The target was a sensor histidine kinase from Helicobacter.

Target sequence: MVTYNFPHAISDKNENLALHSLLRERLGYFTPFFEQKCIQVQSEIESSHIVASAEKMSCVIDNLLSNAIKYNKKGGKICIVLKEGYLCISDSGCGMSMEESKKIFGRYVRCNDFQGGFGIGLTLVKRICDEYHIRIEVKTQVGQGSSFTLLWN

Starting minibinder: DEEELLEEAWEILFSFRDELAAATSKGQIKDLQERLEEKEEERENNPEANKPFDAVFSFLRRYISLLLQ

Co-folded model of the target and the binder:
């Protein structure tokens, strides 16, 4: 039930968000999916804060984690590093060429002009990162996996 | 069994994600929201409701809400 059985309000309010706590929570929720694909998760999580909406940052983390699972191989690996001003999520999946990564982000540069809407789930990540002035860097190589780095302050 | 539930949760997650990414109007997003609500209701009637579905529905509801803003 949508309206009265779940909170419908997503808090857009920014707070001094303890990102390390949020990240650990989201990792916990995705653990069954890591286990289903026999993915080894390695994490180094330090105290890290950002002034942002918990709901928006949850969506960012969930999008990146679900991509790292979906495009990973069985028995693969996910590495996560969180430090003050820095979050990196890496996977050992298929990877993509730099031209392919441009197609993913480029599709969303003109969402208002395109029939395709928001494209692959990274458009929302880019929109939220832009809102909070978070720089996003993608390093990817075919057959070597992908690395998504978020930088702020 | 547990593997079948996790496969169902996986399918819901990625099929809805792909459809949300392909949607071109708020009307299509609202149609997907209604379909997601139906899936959630089906799980409420299942005594095996569990963690993989909680994460999936939580993520998809957030995604939809942010797209409708």
């Amino acid at each position: 039930m949508v309206t009265y059985n779940f909170p419908h309000a997503i808090s857009d309010k920014n707070e001094n968000l303890a990102l390390h706590s949020l990240l650990r929570e989201r990792l916990g929720y995705f653990t069954p999916f890591f286990e289903q694909k026999c993915i080894q998760v390695q994490s180094e999580i330090e105290s890290s804060h950002i002034v942002a909406s918990a709901e928006k940052m949850s969506c960012v983390i969930d999008n990146l984690l679900s991509n790292a699972i979906k495009y990973n191989k069985k028995g693969g690996k996910i590495c996560i590093v969180l430090k003050e001003g820095y979050l990196c999520i890496s996977d050992s999946g298929c990877g993509m060429s730099m031209e392919e990564s441009k197609k993913i982000f480029g599709r969303y540069v003109r969402c208002n002009d395109f029939q395709g809407g928001f494209g692959i789930g990274l458009t929302l990540v880019k929109r939220i990162c832009d809102e909070y002035h978070i720089r996003i860097e993608v390093k990817t190589q075919v057959g070597q996996g992908s690395s998504f780095t978020l930088l702020w302050n | 069994d547990e593997e079948e539930l996790l496969e169902e949760a996986w399918e819901i997650l990625f099929s809805f994600r792909d459809e949300l990414a392909a949607a071109t109007s708020k009307g299509q997003i609202k149609d997907l929201q209604e379909r997601l609500e139906e899936k959630e209701e089906e799980r409420e009637n299942n005594p095996e409701a569990n963690k993989p579905f909680d994460a999936v529905f939580s993520f998809l509801r957030r995604y939809i809400s942010l797209l409708l803003q």

All structures and binding effects described here were predicted by computation, not measured in experiments.

The first mutant carried F14M in the binder's first helix, where the phenylalanine had rested against target S66 and K70. The mutation was expected to enhance affinity, and the mutant became the template. M14 kept the contact with K70 but not the one with S66. A flexible methionine may have fitted along the hydrocarbon stem of the lysine more easily than a rigid ring.

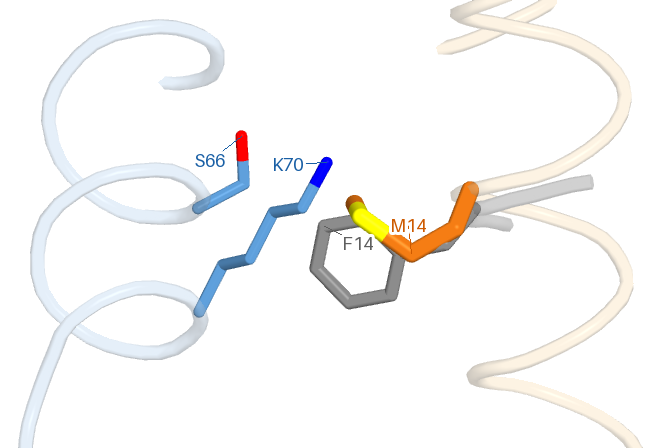
F14M beside target S66 and K70, with the old side chain in gray, the new one in orange and target residues in blue. The close-ups each come from a single predicted structure, whose polar contacts are dashed; the text goes by what most predictions agree on, which may be fewer bonds.

L6M and L67I were introduced together. Binder L6 had lain against target P32, F33 and Q36, while L67, in the third helix, only grazed target L124 and R127. The pair was predicted to be very harmful and was discarded. No reliable binding mode emerged, so the loss could not be traced to either leucine.

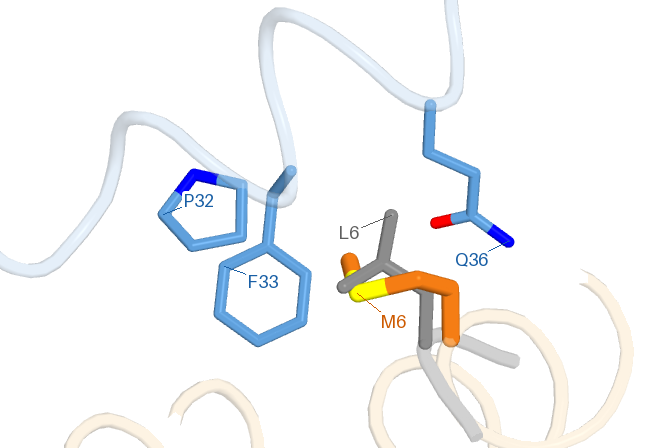
L6M with target P32, F33 and Q36.

R17M replaced a first-helix arginine that donated hydrogen bonds to target S66 and N67, although it also sat near the like charge of K70. A large drop in affinity was expected, and the template was retained. The mutant could not be placed on the target with confidence. Methionine has much of arginine's length but none of its hydrogen-bond donors, so those bonds probably mattered more than any repulsion.

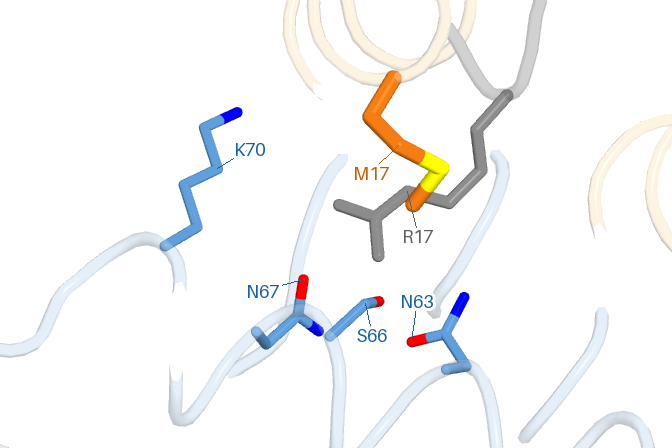
R17M with target N63, S66, N67 and K70.

A9R put a long, charged side chain where a first-helix alanine had pressed against target F33. This was predicted to be very harmful and was not kept. The complex no longer had a well-defined arrangement, plausibly because a space suited to a methyl group could not hold an arginine.

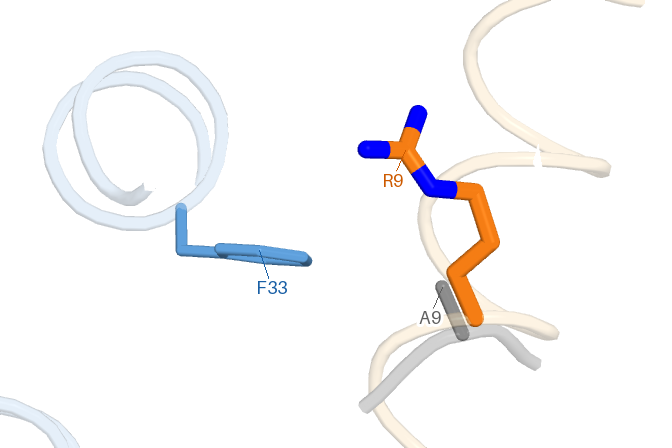
A9R with target F33.

D18Q removed a negative charge from the first helix. The aspartate had formed a salt bridge with target K70 in the starting design, but in this template it only brushed K70 and I120. The mutation was expected to reduce affinity and was set aside. Q18 found no lasting partner. Binder R17 and R62 gained polar contacts with target N63 and E55, respectively, but binder P52 left F33 and R62 left C59. Glutamine seemed to give up the attraction to the lysine without offering any packing in return.

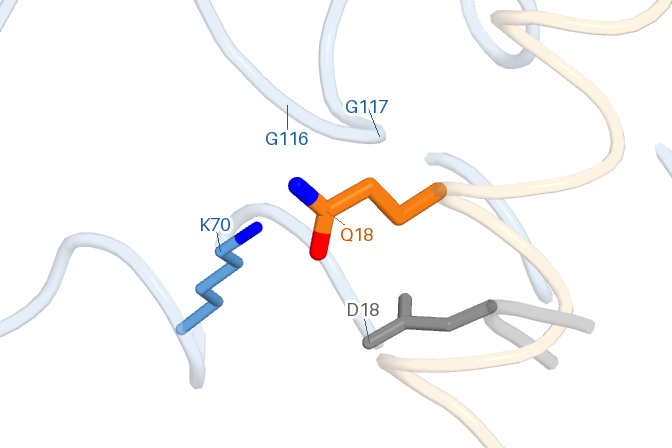
D18Q with target K70, G116 and G117.

The next mutant combined E3L and S58W. Binder E3 had lightly touched target Q36, and binder S58, in the third helix, had been at the margin of target R26. Together the mutations were predicted to be harmful, and neither was adopted. L3 remained peripheral, whereas W58 reached target P7, I10 and R26. The binder shifted, bringing its L67 against target L124 but drawing its R62 away from target S58 and C59. The tryptophan may have made its new contacts at the expense of the existing fit, though it was not tested alone.

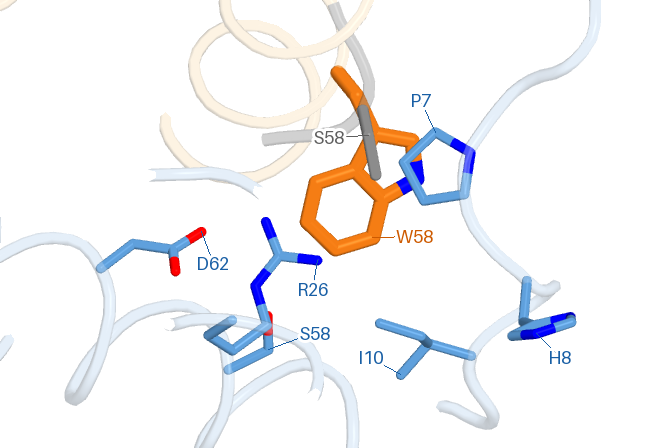
Binder mutation S58W with target P7, H8, I10, R26, S58 and D62.

F59K placed a positive charge in the third helix, where the phenylalanine had packed against target D62 and N63. It was expected to reduce affinity sharply, and the template stood. The model gave no trustworthy pose. Although the nearby aspartate might seem to invite a lysine, the site probably needed nonpolar packing, and burying a charge is costly unless it is well paired.

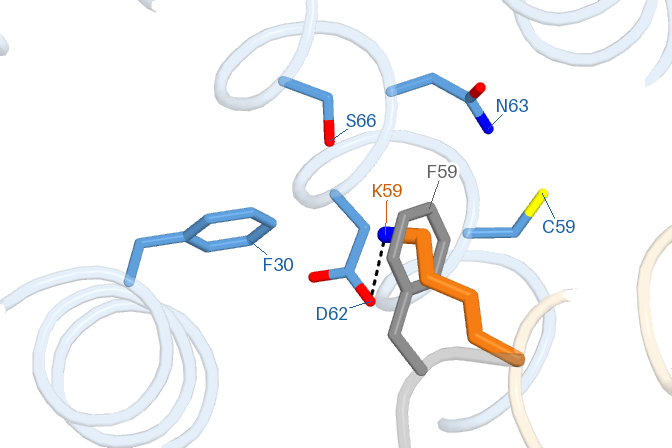
F59K with target F30, C59, D62, N63 and S66.

Y63V and L66S shortened two side chains of the third helix. Binder Y63 had leaned on target L124. Binder L66 had contacted target E55, K56, C59 and L124, with a backbone hydrogen bond to R127. The double mutant was predicted to be very harmful and was dropped. It had no dependable docking position. Removing so much nonpolar surface from neighboring helical turns was a likely cause, but the two effects could not be separated.

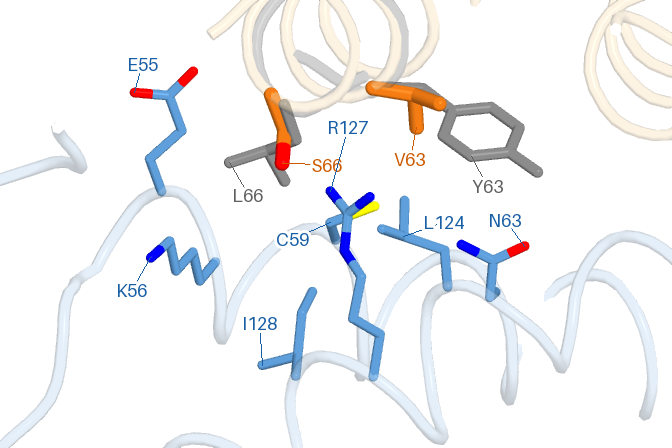
Y63V and L66S, overlaid on the template's pose, with target E55, K56, C59, N63, L124, R127 and I128.

F59M was paired with L67S. Binder F59 still lay against target D62 and N63, and L67 still made only glancing contact with target L124 and R127. This combination was expected to enhance affinity and became the template. M59 kept D62 and reached the ring of target F30, while S67 stayed at the edge of the interface. Binder Y63 moved from target L124 to D62. Unlike lysine, methionine offered flexibility without charge, which may have suited the aromatic neighbor, although the serine could also have contributed.

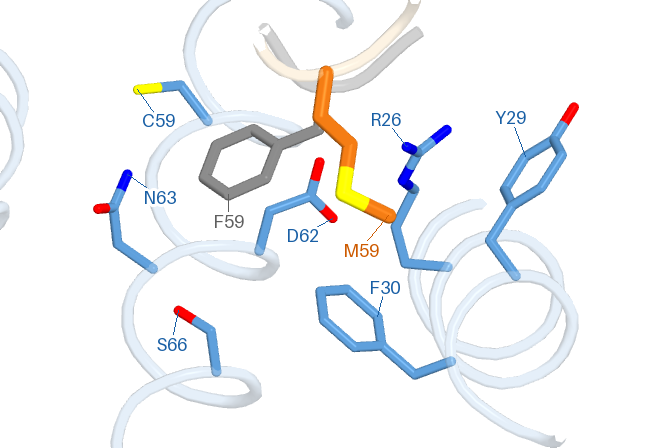
F59M with target R26, Y29, F30, C59, D62, N63 and S66.

W10F reduced the size of a first-helix aromatic residue that packed against target F33, S66, I69 and K70. The change was predicted to be helpful and was carried forward. F10 retained all of those partners. In addition, binder M14 now reached target S66, and R17 no longer sat close to the positive charge of K70. The smaller ring apparently filled the same site while allowing its neighbors to settle more comfortably.

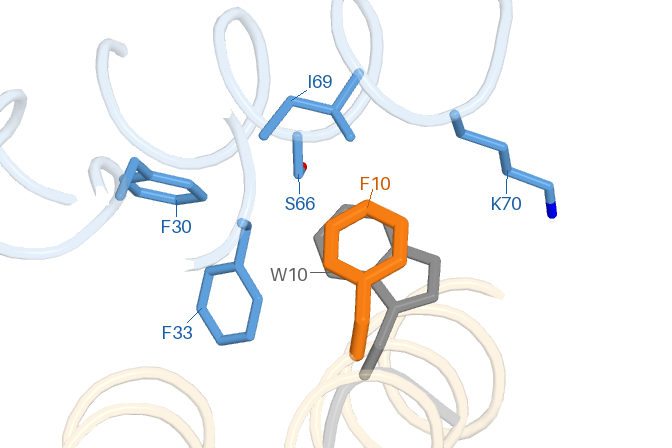
W10F with target F30, F33, S66, I69 and K70.

A9V and E37Y followed. Binder A9 sat against target F33, and E37, in the second helix, had no regular contact with the target. The pair was expected to reduce affinity greatly and was rejected. V9 still touched F33 and Y37 found no partner, but the binder was displaced. Its V56 lost target F33, its M59 slid from target F30 to Y29, and its R62 left target S58. Valine's branched side chain may have been too wide for this close approach, though an indirect effect of Y37 could not be excluded.

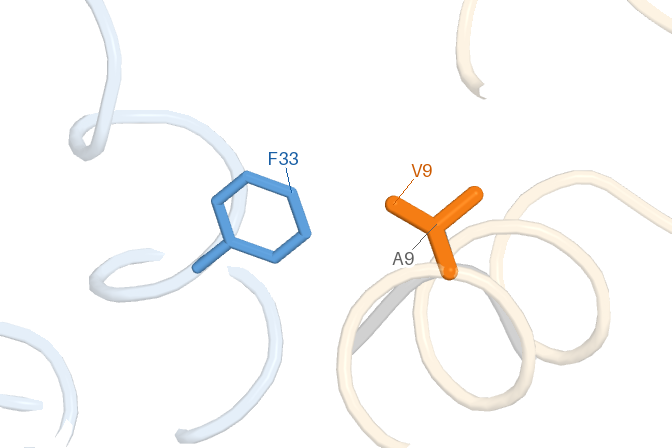
A9V with target F33.

Another mutant joined A9S, at the same contact with target F33, to E34M, at a second-helix position with no consistent target partner. It was predicted to be harmful, so the template was unchanged. S9 scarcely met F33, and M34 stayed out of the interface. Again binder V56 lost F33 and M59 traded F30 for Y29. Together with the arginine and valine mutants, this suggested that position 9 needed to be both small and nonpolar, although only the arginine had been tested alone.

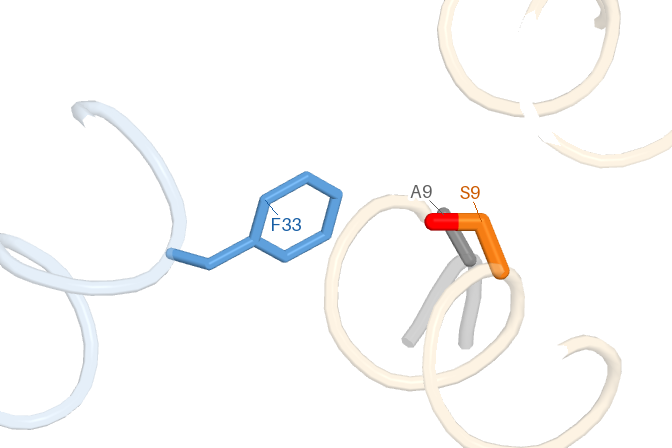
A9S with target F33.

D18F and L66V altered the first and third helices together. In this template, binder D18 formed a salt bridge with target K70, while binder L66 packed against target K56, C59 and L124 and bonded to R127 through its backbone. The mutations were expected to enhance affinity, and both entered the template. F18 lay against I120 and G121 in a target loop. V66 exchanged L124 for E55 and kept its other contacts, while binder R62 lost a salt bridge with E55. The ring may have repaid the loss of aspartate's charge with packing that glutamine had not supplied, and valine preserved a nonpolar character that serine lacked. Neither mutation could be credited alone.

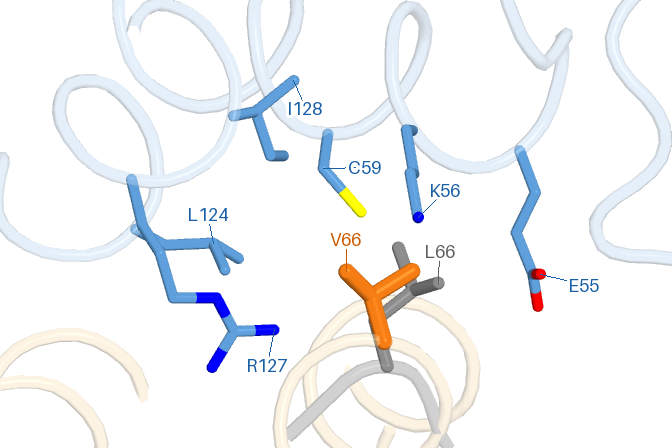
L66V with target E55, K56, C59, L124, R127 and I128.

E2K reversed a charge near the binder's N-terminus, at a residue with no stable target contact. It was predicted to be harmless but brought no gain, and the template was kept. K2 likewise made no lasting contact, which probably explained the indifference to charge. Binder R17 lost a hydrogen bond to the backbone of target I120 without evident cost.

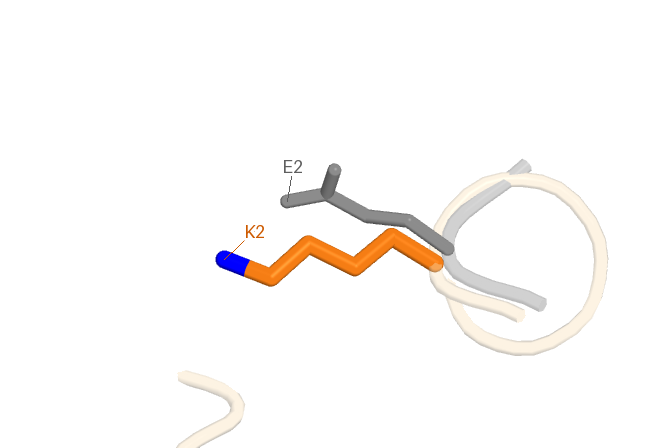
E2K, with no target residue near enough to be drawn.

R17Q shortened a binder side chain that by now hydrogen-bonded to target N63, S66 and N67 and to the backbone of I120 and G121. The mutation was expected to reduce affinity severely and was not retained. Q17 preserved only the bond to S66. Methionine had offered length without donors, and glutamine offered donors with less reach. Arginine's long stem and broad guanidinium group seemed necessary to bridge the target's helix and loop.

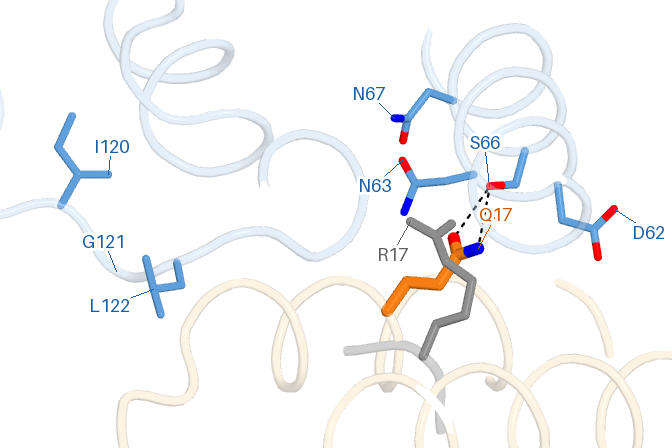
R17Q with target D62, N63, S66, N67, I120, G121 and L122.

R62W and S67I were made together in the third helix. Binder R62 had formed a salt bridge with target D62 and packed against target E55, S58 and C59, despite the like charge of nearby R26. Binder S67 had made a backbone hydrogen bond to target R127. The pair was predicted to be very harmful and was discarded. No convincing complex was obtained. Replacing the salt bridge with a bulky ring was a plausible cause, but isoleucine at position 67 had also appeared in an earlier unfavorable pair and may have shared responsibility.

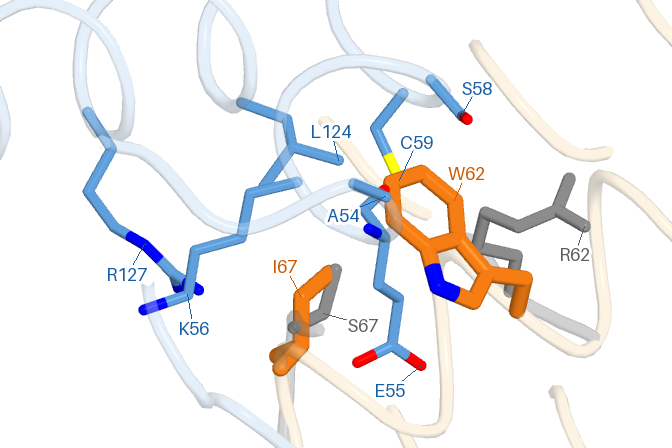
R62W and S67I, overlaid on the template's pose, with target A54, E55, K56, S58, C59, L124 and R127.

The best design therefore carried W10F, F14M, D18F, F59M, L66V and L67S. Its predicted binding was far better than that of the starting design, and its interface was modelled with confidence.

Final sequence: DEEELLEEAFEILMSFRFELAAATSKGQIKDLQERLEEKEEERENNPEANKPFDAVFSMLRRYISVSLQ

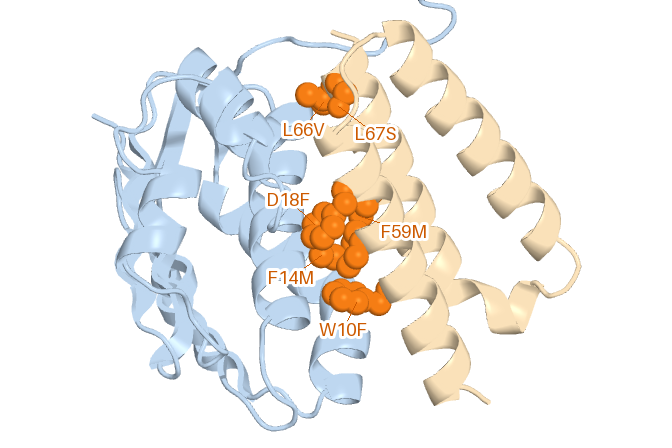
The final complex, with the target in pale blue, the binder in pale orange and the side chains that differ from the start as orange spheres.

The predictions favored a binder that gripped this target with its first and third helices, using closely fitted nonpolar side chains around a few polar anchors. Target F33 was enclosed by binder L6, A9, F10 and V56, with alanine preferred at position 9 and phenylalanine over tryptophan at position 10. Methionine suited position 14, against target S66 and K70. Arginine at position 17 was the clearest polar requirement, linking target N63, S66 and N67 to the loop at I120 and G121. On evidence from paired mutations, the predictions also favored F18 against that loop, M59 against target F30, nonpolar bulk at binder positions 63 and 66 near target C59, a small residue at position 67, and binder R62 opposite target D62.

The changes to avoid were a larger or polar residue at binder position 9, loss of R17, glutamine at 18 and lysine at 59. Tryptophan at 58 or 62, methionine at 6 and isoleucine at 67 were also suspect, though each was seen only alongside another mutation.